Student: This site on a YCII-related domain-containing protein mixes acidic side chains with an arginine, a tryptophan and small nonpolar patches. How does a binder cover the greasy parts without leaving nearby charges stranded, cut off from water?

The target is: MRRDTKRSIMSRFLVLYRSAVSAAEQMATADPESGAESMKAWMDWAARAGDAIVELGSPTQSVAGGEPGSFIGGYSIMQADDLAGVTAALAEHPHRGWGGTIEILEMLEIPGM

The starting antibody Fv is: VH: QVQLQESGPGLVKPSETLSLTCTVSGFSRSGYVSHWVRQAPGKGLEWLGVIYGSGTTLYNTPFTSRLTISVDTSKNQFSLKLSSVTAADTAVYYCARNSFDFNYHWGQGTLVTVSS VL: EIVLTQSPDFQSVTPKEKVTITCRASQSVLDDLHWYQQKPDQSPKLLIKHASTLVSGIPSRFSGSGSGTDFTLTINSLEAEDAATYYCQQIESLHPTFGQGTKLEIK

A model of the two together, with the target as the first chain:
């Protein structure tokens, strides 16, 4: 019986914060009040998500190989039992409030590693 | 508290440019994203486009050749221009702005009629 | 483009009954789906965000459920003031879209 397999093994997820506006462009055009409000919103989210966050991440800027008009502006590494768990942990995430979207990738185990 | 109000002519002649302005009161942040949505009489809601604080715009595909959205931060305003209008563009036009808590702030809407 | 198809288009309902409205997406939108209420001559009003989160100030008789492609808005005990048109909206993509609407009328 595999009653607790999901509860014993947490999956890891690469969470990509996508936007039509690059992170560098957002940072260059944000006023200090908007920047402070964004920082507070991210910290409040991080507190709510708690242990679901393995790595909070950082802003990113494409320097090669990206797709125009759909930038990856940042990432997080998260853990949950399944997609429903990570989706719940991303509830009301501030990135969507700035008009961004969130892509969730499951980090697969490599056999023998 | 943020409030949005649409303004502009209620009647536009075919082939001319429909021009609307949304005035935002209580504006405290440049990072909000601002939308235009319309609703033809008796029809559903149709998203037209968005402008980000950076000035970057995204337009719904059917409107990419006719639609311009712009922002004037010094006046707390953003605007819509839709060129080459026909009777099919008759609608109530709404401006809207979303915030971090996902409370979308909608204007009360303004009817624009395209008629000779 | 992500197409949202609501069902039914129209429903005549009796007060105190339970009403269910569905929204189906042409591809997965995870839980990035909102529900709006629009009364005649008014702006849309957000009821449910992210599929199931009730917006502050909205009566608890409203609830939402679903994820992926199939979503449901439920009104557990309909009141006369709930006569309105209801729309789902997805925000999973950079180009949000709305369902065609569901009109509820009171018998």
């Amino acid at each position: 019986m595999r009653r607790d397999t999901k509860r014993s093994i947490m999956s890891r997820f690469l969470v990509l914060y996508r936007s039509a506006v690059s992170a560098a462009e957002q940072m260059a055009t944000a006023d200090p009040e908007s920047g402070a409000e964004s920082m507070k919103a991210w910290m409040d989210w991080a507190a709510r998500a708690g242990d679901a966050i393995v790595e909070l991440g950082s802003p990113t800027q494409s320097v090669a190989g990206g797709e125009p008009g759909s930038f990856i502006g940042g990432y997080s590494i998260m853990q949950a039992d399944d997609l429903a768990g990570v989706t719940a942990a991303l509830a009301e995430h501030p990135h969507r409030g700035w008009g961004g979207t969130i892509e969730i990738l499951e980090m697969l185990e490599i056999p023998g590693m | 508290q943020v409030q949005l109000q649409e303004s502009g002519p209620g009647l536009v002649k075919p082939s001319e440019t429909l021009s609307l302005t949304c005035t935002v009161s209580g504006f405290s942040r440049s990072g909000y994203v601002s939308h235009w949505v319309r609703q033809a009489p008796g029809k559903g809601l149709e998203w037209l486009g968005v402008i980000y604080g950076s000035g970057t715009t995204l337009y719904n595909t059917p409107f990419t050749s006719r639609l311009t959205i712009s922002v004037d931060t010094s006046k707390n305003q953003f605007s819509l221009k839709l060129s080459s209008v026909t009777a099919a563009d008759t609608a109530v036009y709404y401006c809207a702005r979303n915030s971090f808590d996902f409370n979308y702030h909608w204007g009360q809407g303004t009817l624009v009629t395209v008629s000779s | 483009e992500i197409v949202l198809t609501q069902s039914p288009d129209f429903q005549s309902v009796t007060p105190k009954e339970k009403v269910t409205i569905t929204c189906r997406a042409s591809q997965s939108v995870l839980d990035d789906l909102h529900w709006y209420q629009q009364k005649p001559d008014q702006s849309p009003k957000l009821l449910i965000k992210h599929a199931s989160t009730l917006v502050s100030g909205i009566p608890s008789r409203f609830s939402g459920s679903g994820s992926g492609t199939d979503f449901t808005l439920t009104i557990n005990s309909l009141e006369a003031e709930d006569a309105a048109t209801y729309y789902c909206q997805q925000i999973e993509s950079l180009h949000p879209t709305f369902g065609q609407g569901t009109k509820l009328e009171i018998k």

Tutor: We can explore that through mutations. All structures and binding outcomes here come from computation, and none is measured at the bench. H: and L: mark the binder's heavy and light chains, and unprefixed residues belong to the target. Numbering is sequential along each chain.

Student: What do H:Gly31Met in CDR-H1 and H:Tyr52Gln in CDR-H2 do together?

Tutor: The variant is predicted to bind worse, so the starting design stays. There, the H:Gly31 backbone hydrogen-bonds to Ser34, while H:Tyr52 lies against Ala20, Val21 and Gly99 and hydrogen-bonds to the Gly99 backbone. Losing that ring may be costly, but the variant has no reliable pose, and either mutation could be responsible.

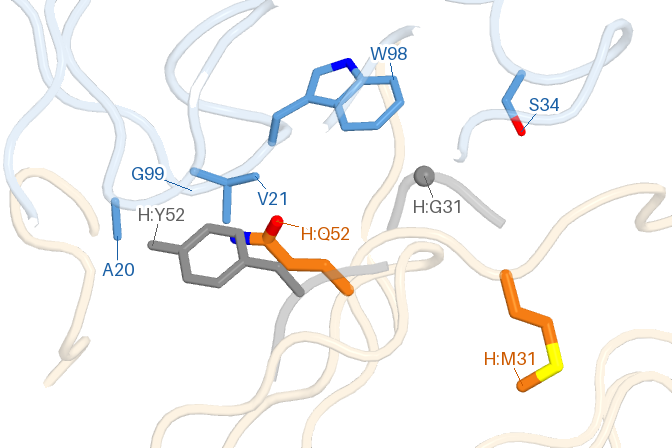
H:Gly31Met and H:Tyr52Gln near Ala20, Val21, Ser34 and Gly99, with old side chains gray, new ones orange and target residues blue. Only one of the repeated predictions is pictured each time, with dashes for its possible hydrogen bonds; the discussion ignores those that don't recur across predictions.

Student: What about H:Ser30Thr with H:Gly31Ile, both in CDR-H1?

Tutor: Predicted affinity increases, and both are carried forward. H:Ser30 hydrogen-bonds to the backbone of target Asp31; H:Thr30 instead rests on Glu33 and bonds to Glu37 through both backbone and side chain. H:Ile31 shifts its backbone hydrogen bond from Ser34 to Glu37 and covers Ser34, Ser38 and Trp98. Together these plausibly anchor the loop to the helix, although H:Leu58 leaves Ala20.

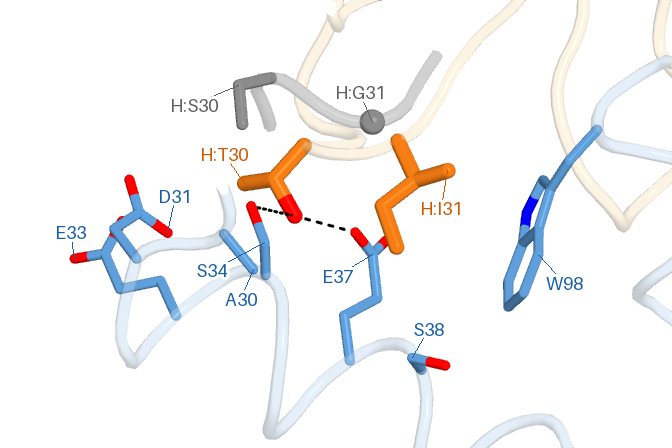
H:Ser30Thr and H:Gly31Ile beside Glu33, Ser34, Glu37, Ser38 and Trp98.

Student: And H:Thr56Leu in CDR-H2 with L:His50Phe in CDR-L2?

Tutor: It underperforms the best design so far in silico. Beforehand, H:Thr56 touches Val21 and L:His50 touches Glu92. Both replacements remove hydrogen-bonding groups, and phenylalanine may be a poorer neighbor for a carboxylate, but the new contacts are uncertain.

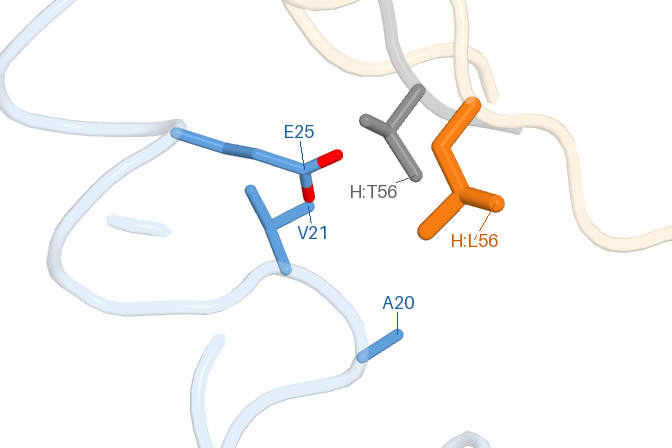
H:Thr56Leu with Ala20, Val21 and Glu25.

Student: How does H:Ser99Ala in CDR-H3 fare?

Tutor: It is expected to reduce affinity. The serine only grazes Gly97 and Trp98, and the variant cannot be placed with confidence, so contacts explain little. The chemical difference is just a hydroxyl, which may support the loop's shape or a polar interaction.

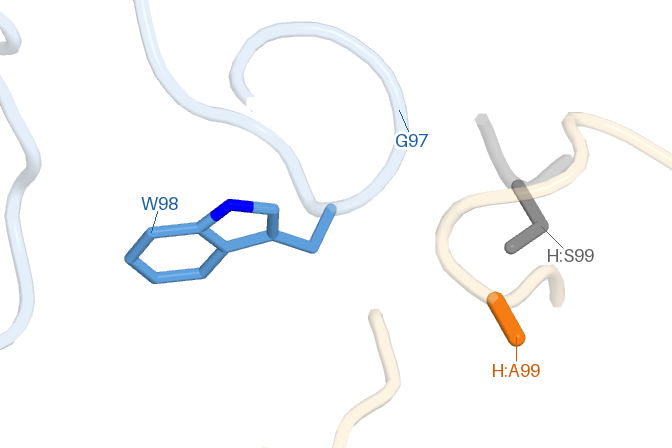
H:Ser99Ala next to Gly97 and Trp98.

Student: What happens with L:Leu30Tyr in CDR-L1?

Tutor: Predicted affinity decreases sharply. L:Leu30 makes a nonpolar contact with Leu83. A longer, rigid tyrosine with a polar tip may not fit there, though no dependable pose is available to confirm it.

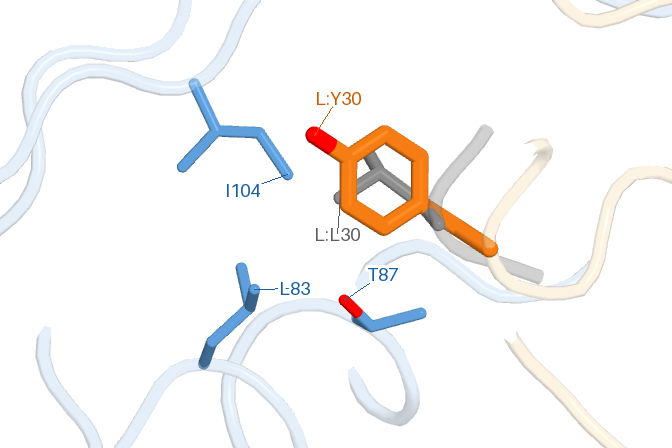
L:Leu30Tyr near Leu83, Thr87 and Ile104.

Student: Suppose H:Tyr52Glu is paired with L:Asp31Glu in CDR-L1?

Tutor: That variant is predicted to bind far more weakly. Its arrangement is unresolved, but glutamate would put a charge where the tyrosine covers Ala20, Val21 and Gly99, a patch offering little compensation for lost water. Lengthening L:Asp31, which sits against Thr87, could also contribute.

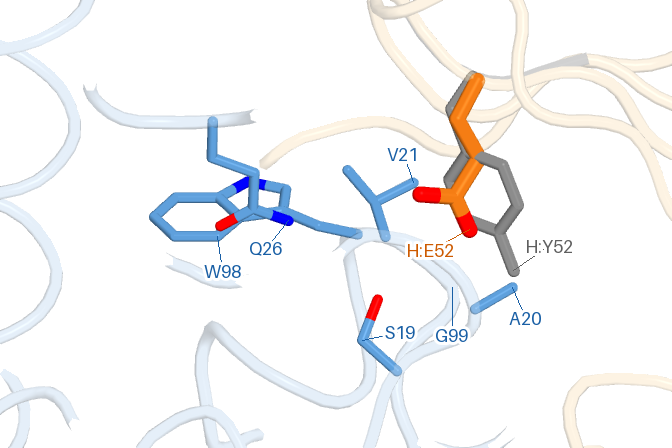
H:Tyr52Glu, with the variant laid onto the earlier design's pose, near Ala20, Val21 and Gly99.

Student: What of H:Thr56Trp with H:Phe102Tyr in CDR-H3?

Tutor: It underperforms by a wide margin in silico. H:Thr56 adjoins Val21, and H:Phe102 nestles against Glu92, Arg96 and Gly97. Both replacements are larger, so crowding is possible, but the modelled complex is too uncertain to locate any clash.

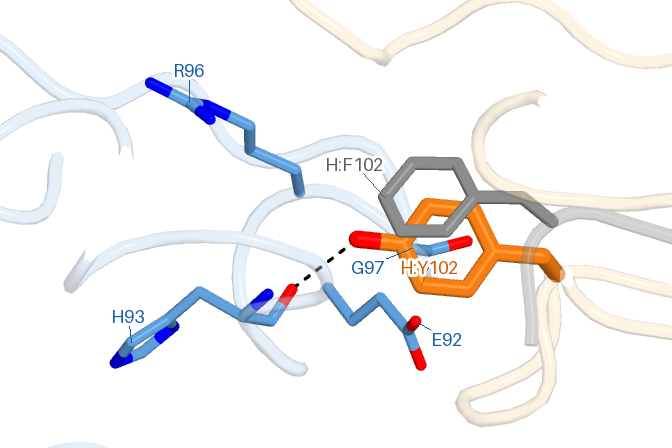
H:Phe102Tyr beside Glu92, His93, Arg96 and Gly97.

Student: What does H:Ile31Asn do alone?

Tutor: The variant is predicted to bind worse. Asparagine still touches Ser34 and Trp98 and hydrogen-bonds to Ser34, but gives up Ser38 and the backbone bond to Glu37. H:Thr30 also loses its Glu37 bonds, turning to the Thr29 backbone, while H:Arg29 gains a salt bridge with Glu33 and L:Leu30 leaves Leu83. I infer that isoleucine's branched, nonpolar shape holds the loop in a more useful position than these new polar contacts do.

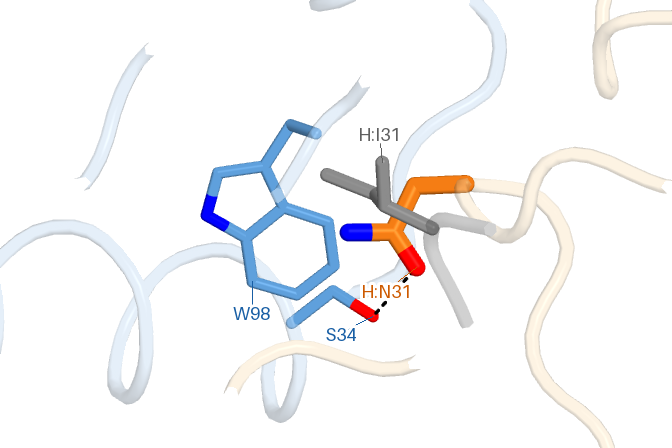
H:Ile31Asn near Ser34 and Trp98, with the old binder laid onto the new pose.

Student: How about H:Thr30Glu plus L:Leu94Val in CDR-L3?

Tutor: The pair is expected to reduce affinity greatly. Glutamate would bring a negative charge to where threonine meets Glu33 and Glu37. Valine shortens a side chain that reaches Ser19, Ala20, Ser70 and Thr101. Repulsion and lost packing are both reasonable guesses, without a trustworthy pose to check them.

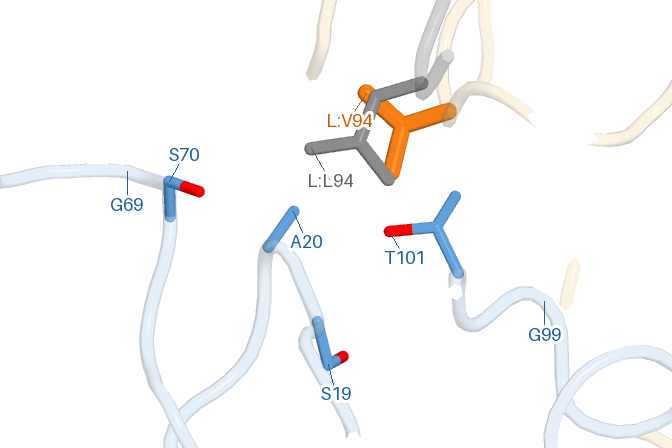
L:Leu94Val with Ser19, Ala20, Ser70 and Thr101.

Student: And H:Arg29Asn with H:Val33Leu, both in CDR-H1?

Tutor: Predicted affinity decreases. In the best design so far, H:Arg29 lies along Glu37 and H:Val33 against Trp98. Asparagine removes a positive charge beside an acidic helix, and leucine may fit the tryptophan less neatly. Where either ends up is unclear.

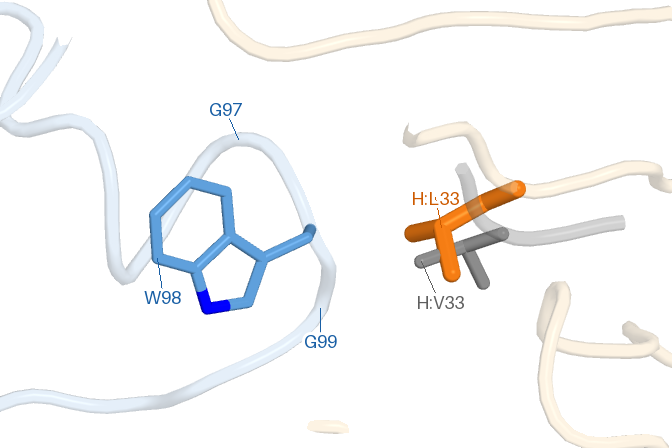
H:Val33Leu near Gly97, Trp98 and Gly99.

Student: What follows from H:Gly53Lys in CDR-H2 with L:Asp31Leu?

Tutor: This variant is predicted to bind much more tightly and becomes the best design so far. H:Gly53 has no consistent contact, whereas lysine just reaches target Asp31, offering a complementary charge. L:Leu31 keeps the Thr87 contact, perhaps at a lower cost of shedding water than aspartate pays. L:His50 gains packing and a hydrogen bond at Ala91, through that residue's backbone. Against this, framework L:Lys49 loses its Glu92 salt bridge, L:Leu30 leaves Leu83, and L:Leu94 leaves Ser19. Neither mutation can take sole credit.

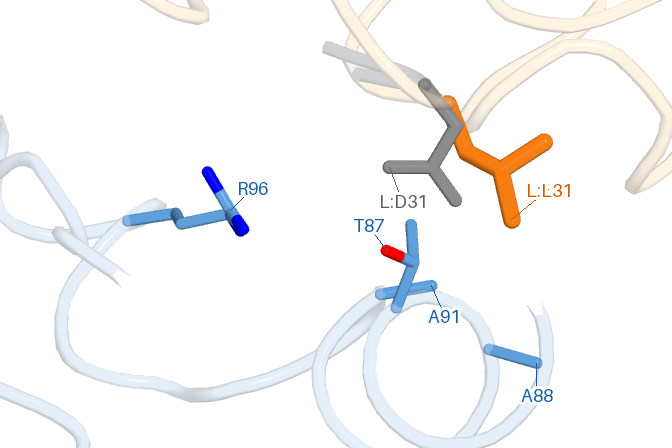
L:Asp31Leu beside Thr87, Ala88, Ala91 and Arg96.

Student: How does H:Phe100Gly in CDR-H3 compare?

Tutor: It outperforms that design in silico and is kept. Phenylalanine presses against Glu37, Ala41, Pro94 and Trp98, while glycine merely brushes Pro94, Gly97 and Trp98. Lost packing does not itself explain a gain. Perhaps the ring crowds the interface, or glycine lets the loop adopt a more suitable backbone shape.

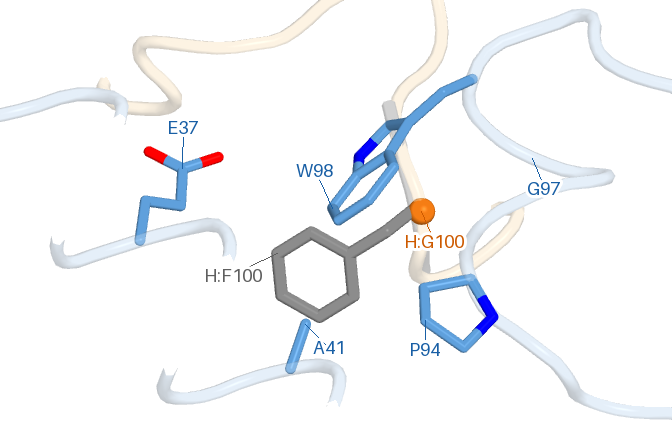
H:Phe100Gly near Glu37, Ala41, Pro94 and Trp98.

Student: What about H:Lys53His together with H:Thr56Tyr?

Tutor: The variant is predicted to bind more weakly. In the best design so far, H:Lys53 now forms a salt bridge with target Asp31; histidine only skims Ser34. Tyrosine covers Ala20 and Val21 but lacks threonine's hydrogen bond to Glu25. H:Tyr52 also loses Ala20, and H:Thr30 loses Ser34. Giving up partners for the target's carboxylates probably outweighs the added ring contact.

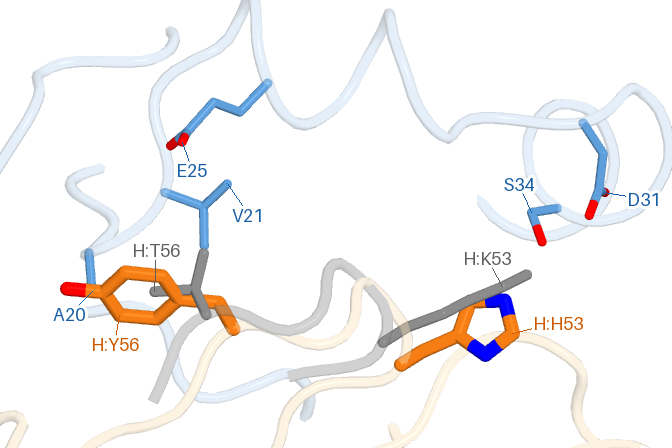
H:Lys53His and H:Thr56Tyr with target Ala20, Val21, Glu25, Asp31 and Ser34.

Student: And H:Phe102Trp with L:Leu30Ile?

Tutor: It underperforms in silico. Tryptophan retains Glu92, Arg96 and Gly97 but misses His93, which phenylalanine now touches. L:Ile30 settles on Thr87, where leucine only grazes Thr87, Arg96 and Ile104, and both H:Thr56 and H:Leu58 pick up Ala20. These contacts give no clear reason for the decline.

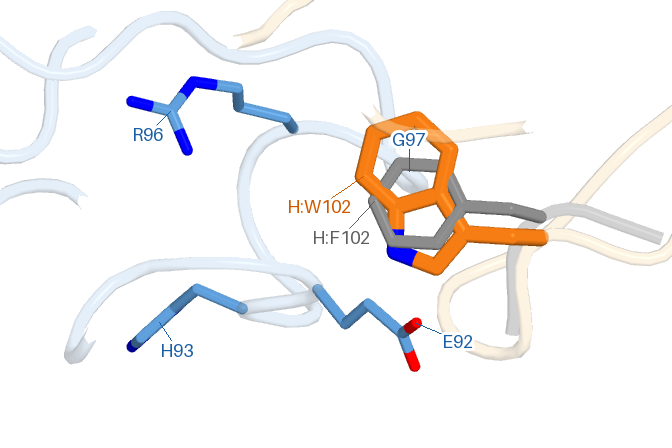
H:Phe102Trp against Glu92, His93, Arg96 and Gly97.

Student: What do H:Thr30Val and H:Ser99His do?

Tutor: Predicted affinity decreases steeply. Valine keeps threonine's packing and backbone bond, but its side chain can only touch Glu37, without hydrogen-bonding. H:Ser99 by now hydrogen-bonds to Trp98, which histidine hardly reaches. Elsewhere, H:Phe102 loses Glu92 and H:Lys53 gains a bond to Ser34. Each mutation removes a bonded hydroxyl, a likely cause, though their shares cannot be separated.

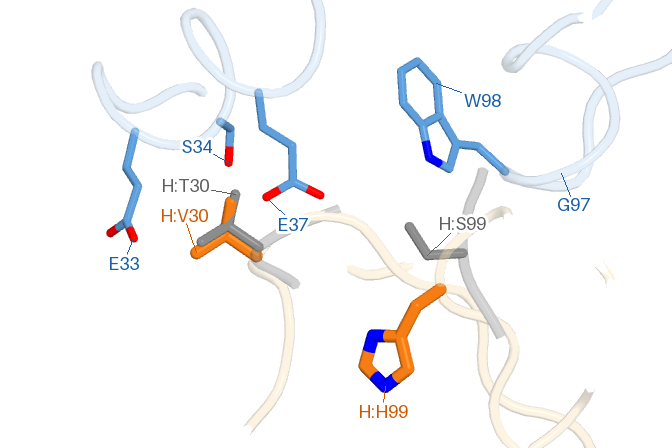
H:Thr30Val and H:Ser99His near Glu33, Ser34, Glu37 and Trp98.

Student: How about H:Ser54Gly in CDR-H2 with H:Phe102Asn?

Tutor: Predicted affinity is essentially unchanged, and the variant is not adopted. Glycine drops serine's faint contacts with Val21, Glu25 and Thr29, and asparagine keeps only a light touch on Arg96 and Gly97. New packing of H:Val33 on Gly99, H:Leu58 on Ala20 and L:Ile91 on Arg96 may compensate. The ring seems dispensable, at least in this pairing.

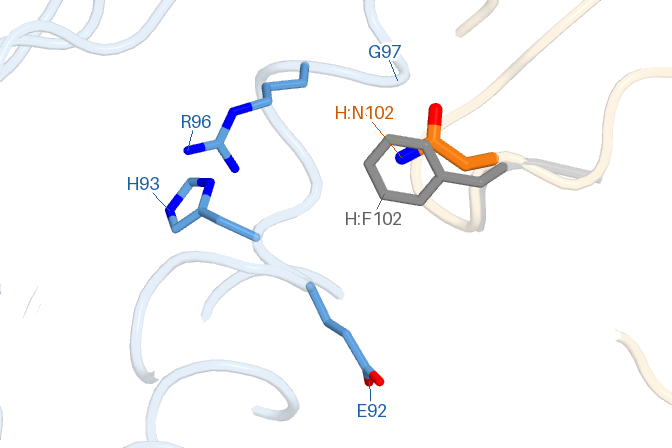
H:Phe102Asn with Glu92, His93, Arg96 and Gly97.

Student: What happens with H:Gly100Leu and, in CDR-L3, L:Glu92Asp?

Tutor: They are expected to reduce affinity. Leucine restores packing against Glu37, Pro94 and Trp98, but H:Ser99 loses its bond to Trp98, even as H:Ser54 gains one to Glu25. L:Glu92 brushes Thr101 and Ile102, and aspartate only Thr101. This fits the idea that bulk at H:100 is unwelcome, although the light-chain mutation may contribute.

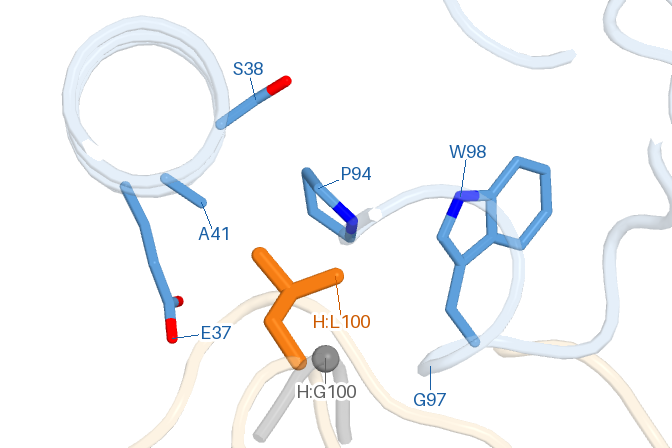
H:Gly100Leu beside Glu37, Pro94 and Trp98.

Student: And L:Ile91Gly, also in CDR-L3?

Tutor: It performs about the same in silico, so isoleucine stays. A glancing contact with Arg96 gives way to one with Thr101. The hydrogen bonds from H:Asn98 to Gly97 and H:Ser99 to Trp98 disappear, as does the H:Phe102 contact with Glu92. Meanwhile L:Thr53 bonds to Glu92 and H:Val33 meets Gly99, possibly balancing those losses.

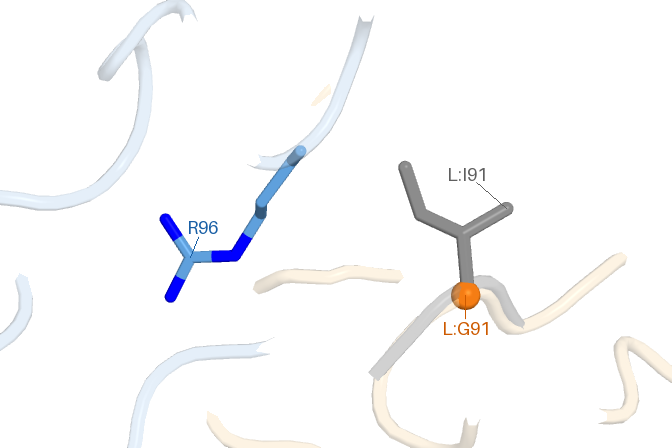
L:Ile91Gly near Arg96.

Student: Which design comes out best overall?

Tutor: The one carrying H:Ser30Thr, H:Gly31Ile, H:Gly53Lys, H:Phe100Gly and L:Asp31Leu. It is predicted to bind far better than the start, with a confidently modelled interface.

Its sequence is: VH: QVQLQESGPGLVKPSETLSLTCTVSGFSRTIYVSHWVRQAPGKGLEWLGVIYKSGTTLYNTPFTSRLTISVDTSKNQFSLKLSSVTAADTAVYYCARNSGDFNYHWGQGTLVTVSS VL: EIVLTQSPDFQSVTPKEKVTITCRASQSVLLDLHWYQQKPDQSPKLLIKHASTLVSGIPSRFSGSGSGTDFTLTINSLEAEDAATYYCQQIESLHPTFGQGTKLEIK

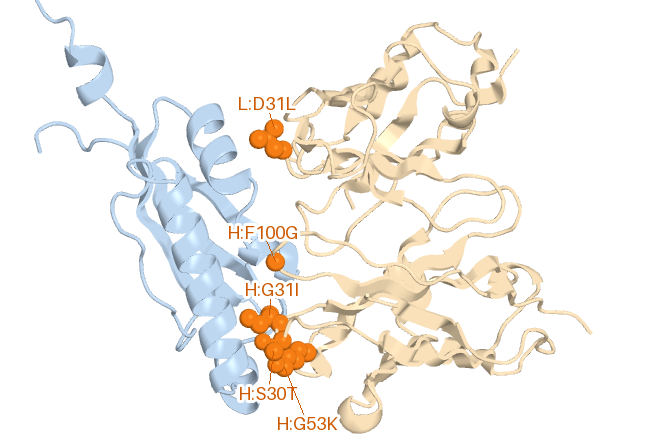
The whole final complex, with the target pale blue, the binder pale orange and side chains that differ from the start as orange spheres.

Student: So what does this target want from a binder?

Tutor: The predictions favor polar partners for its acids, with compact nonpolar packing alongside. In CDR-H1, that means the H:Thr30 hydroxyl and the loop backbone bonding to Glu37, with H:Arg29 nearby and H:Ile31 and H:Val33 against Trp98. In CDR-H2, it means a positive H:Lys53 for target Asp31, a small polar H:Thr56 for Glu25, and an aromatic H:Tyr52 over Ala20, Val21 and Gly99.

In CDR-H3, they favor small residues near Trp98, namely H:Ser99 and H:Gly100, with H:Asn98 bonding to the Gly97 backbone. The light chain supplies nonpolar L:Leu31 and L:Leu94 for Thr87 and Thr101, L:His50 for Ala91 and Glu92, and an L:Asp32 salt bridge to Arg96. Single mutations directly support H:Ile31, H:Ser99, H:Gly100 and L:Leu30; the other preferences rest on paired mutations or modelled contacts alone.

The predictions disfavor bulk at H:100, tyrosine at L:30, asparagine at H:31 and losing the H:99 hydroxyl. Less certainly, they argue against acids at H:30 or H:52 and larger side chains at H:56 or H:102. Adding contact is not enough here, especially when it displaces a hydrogen bond or salt bridge to one of the target's acids.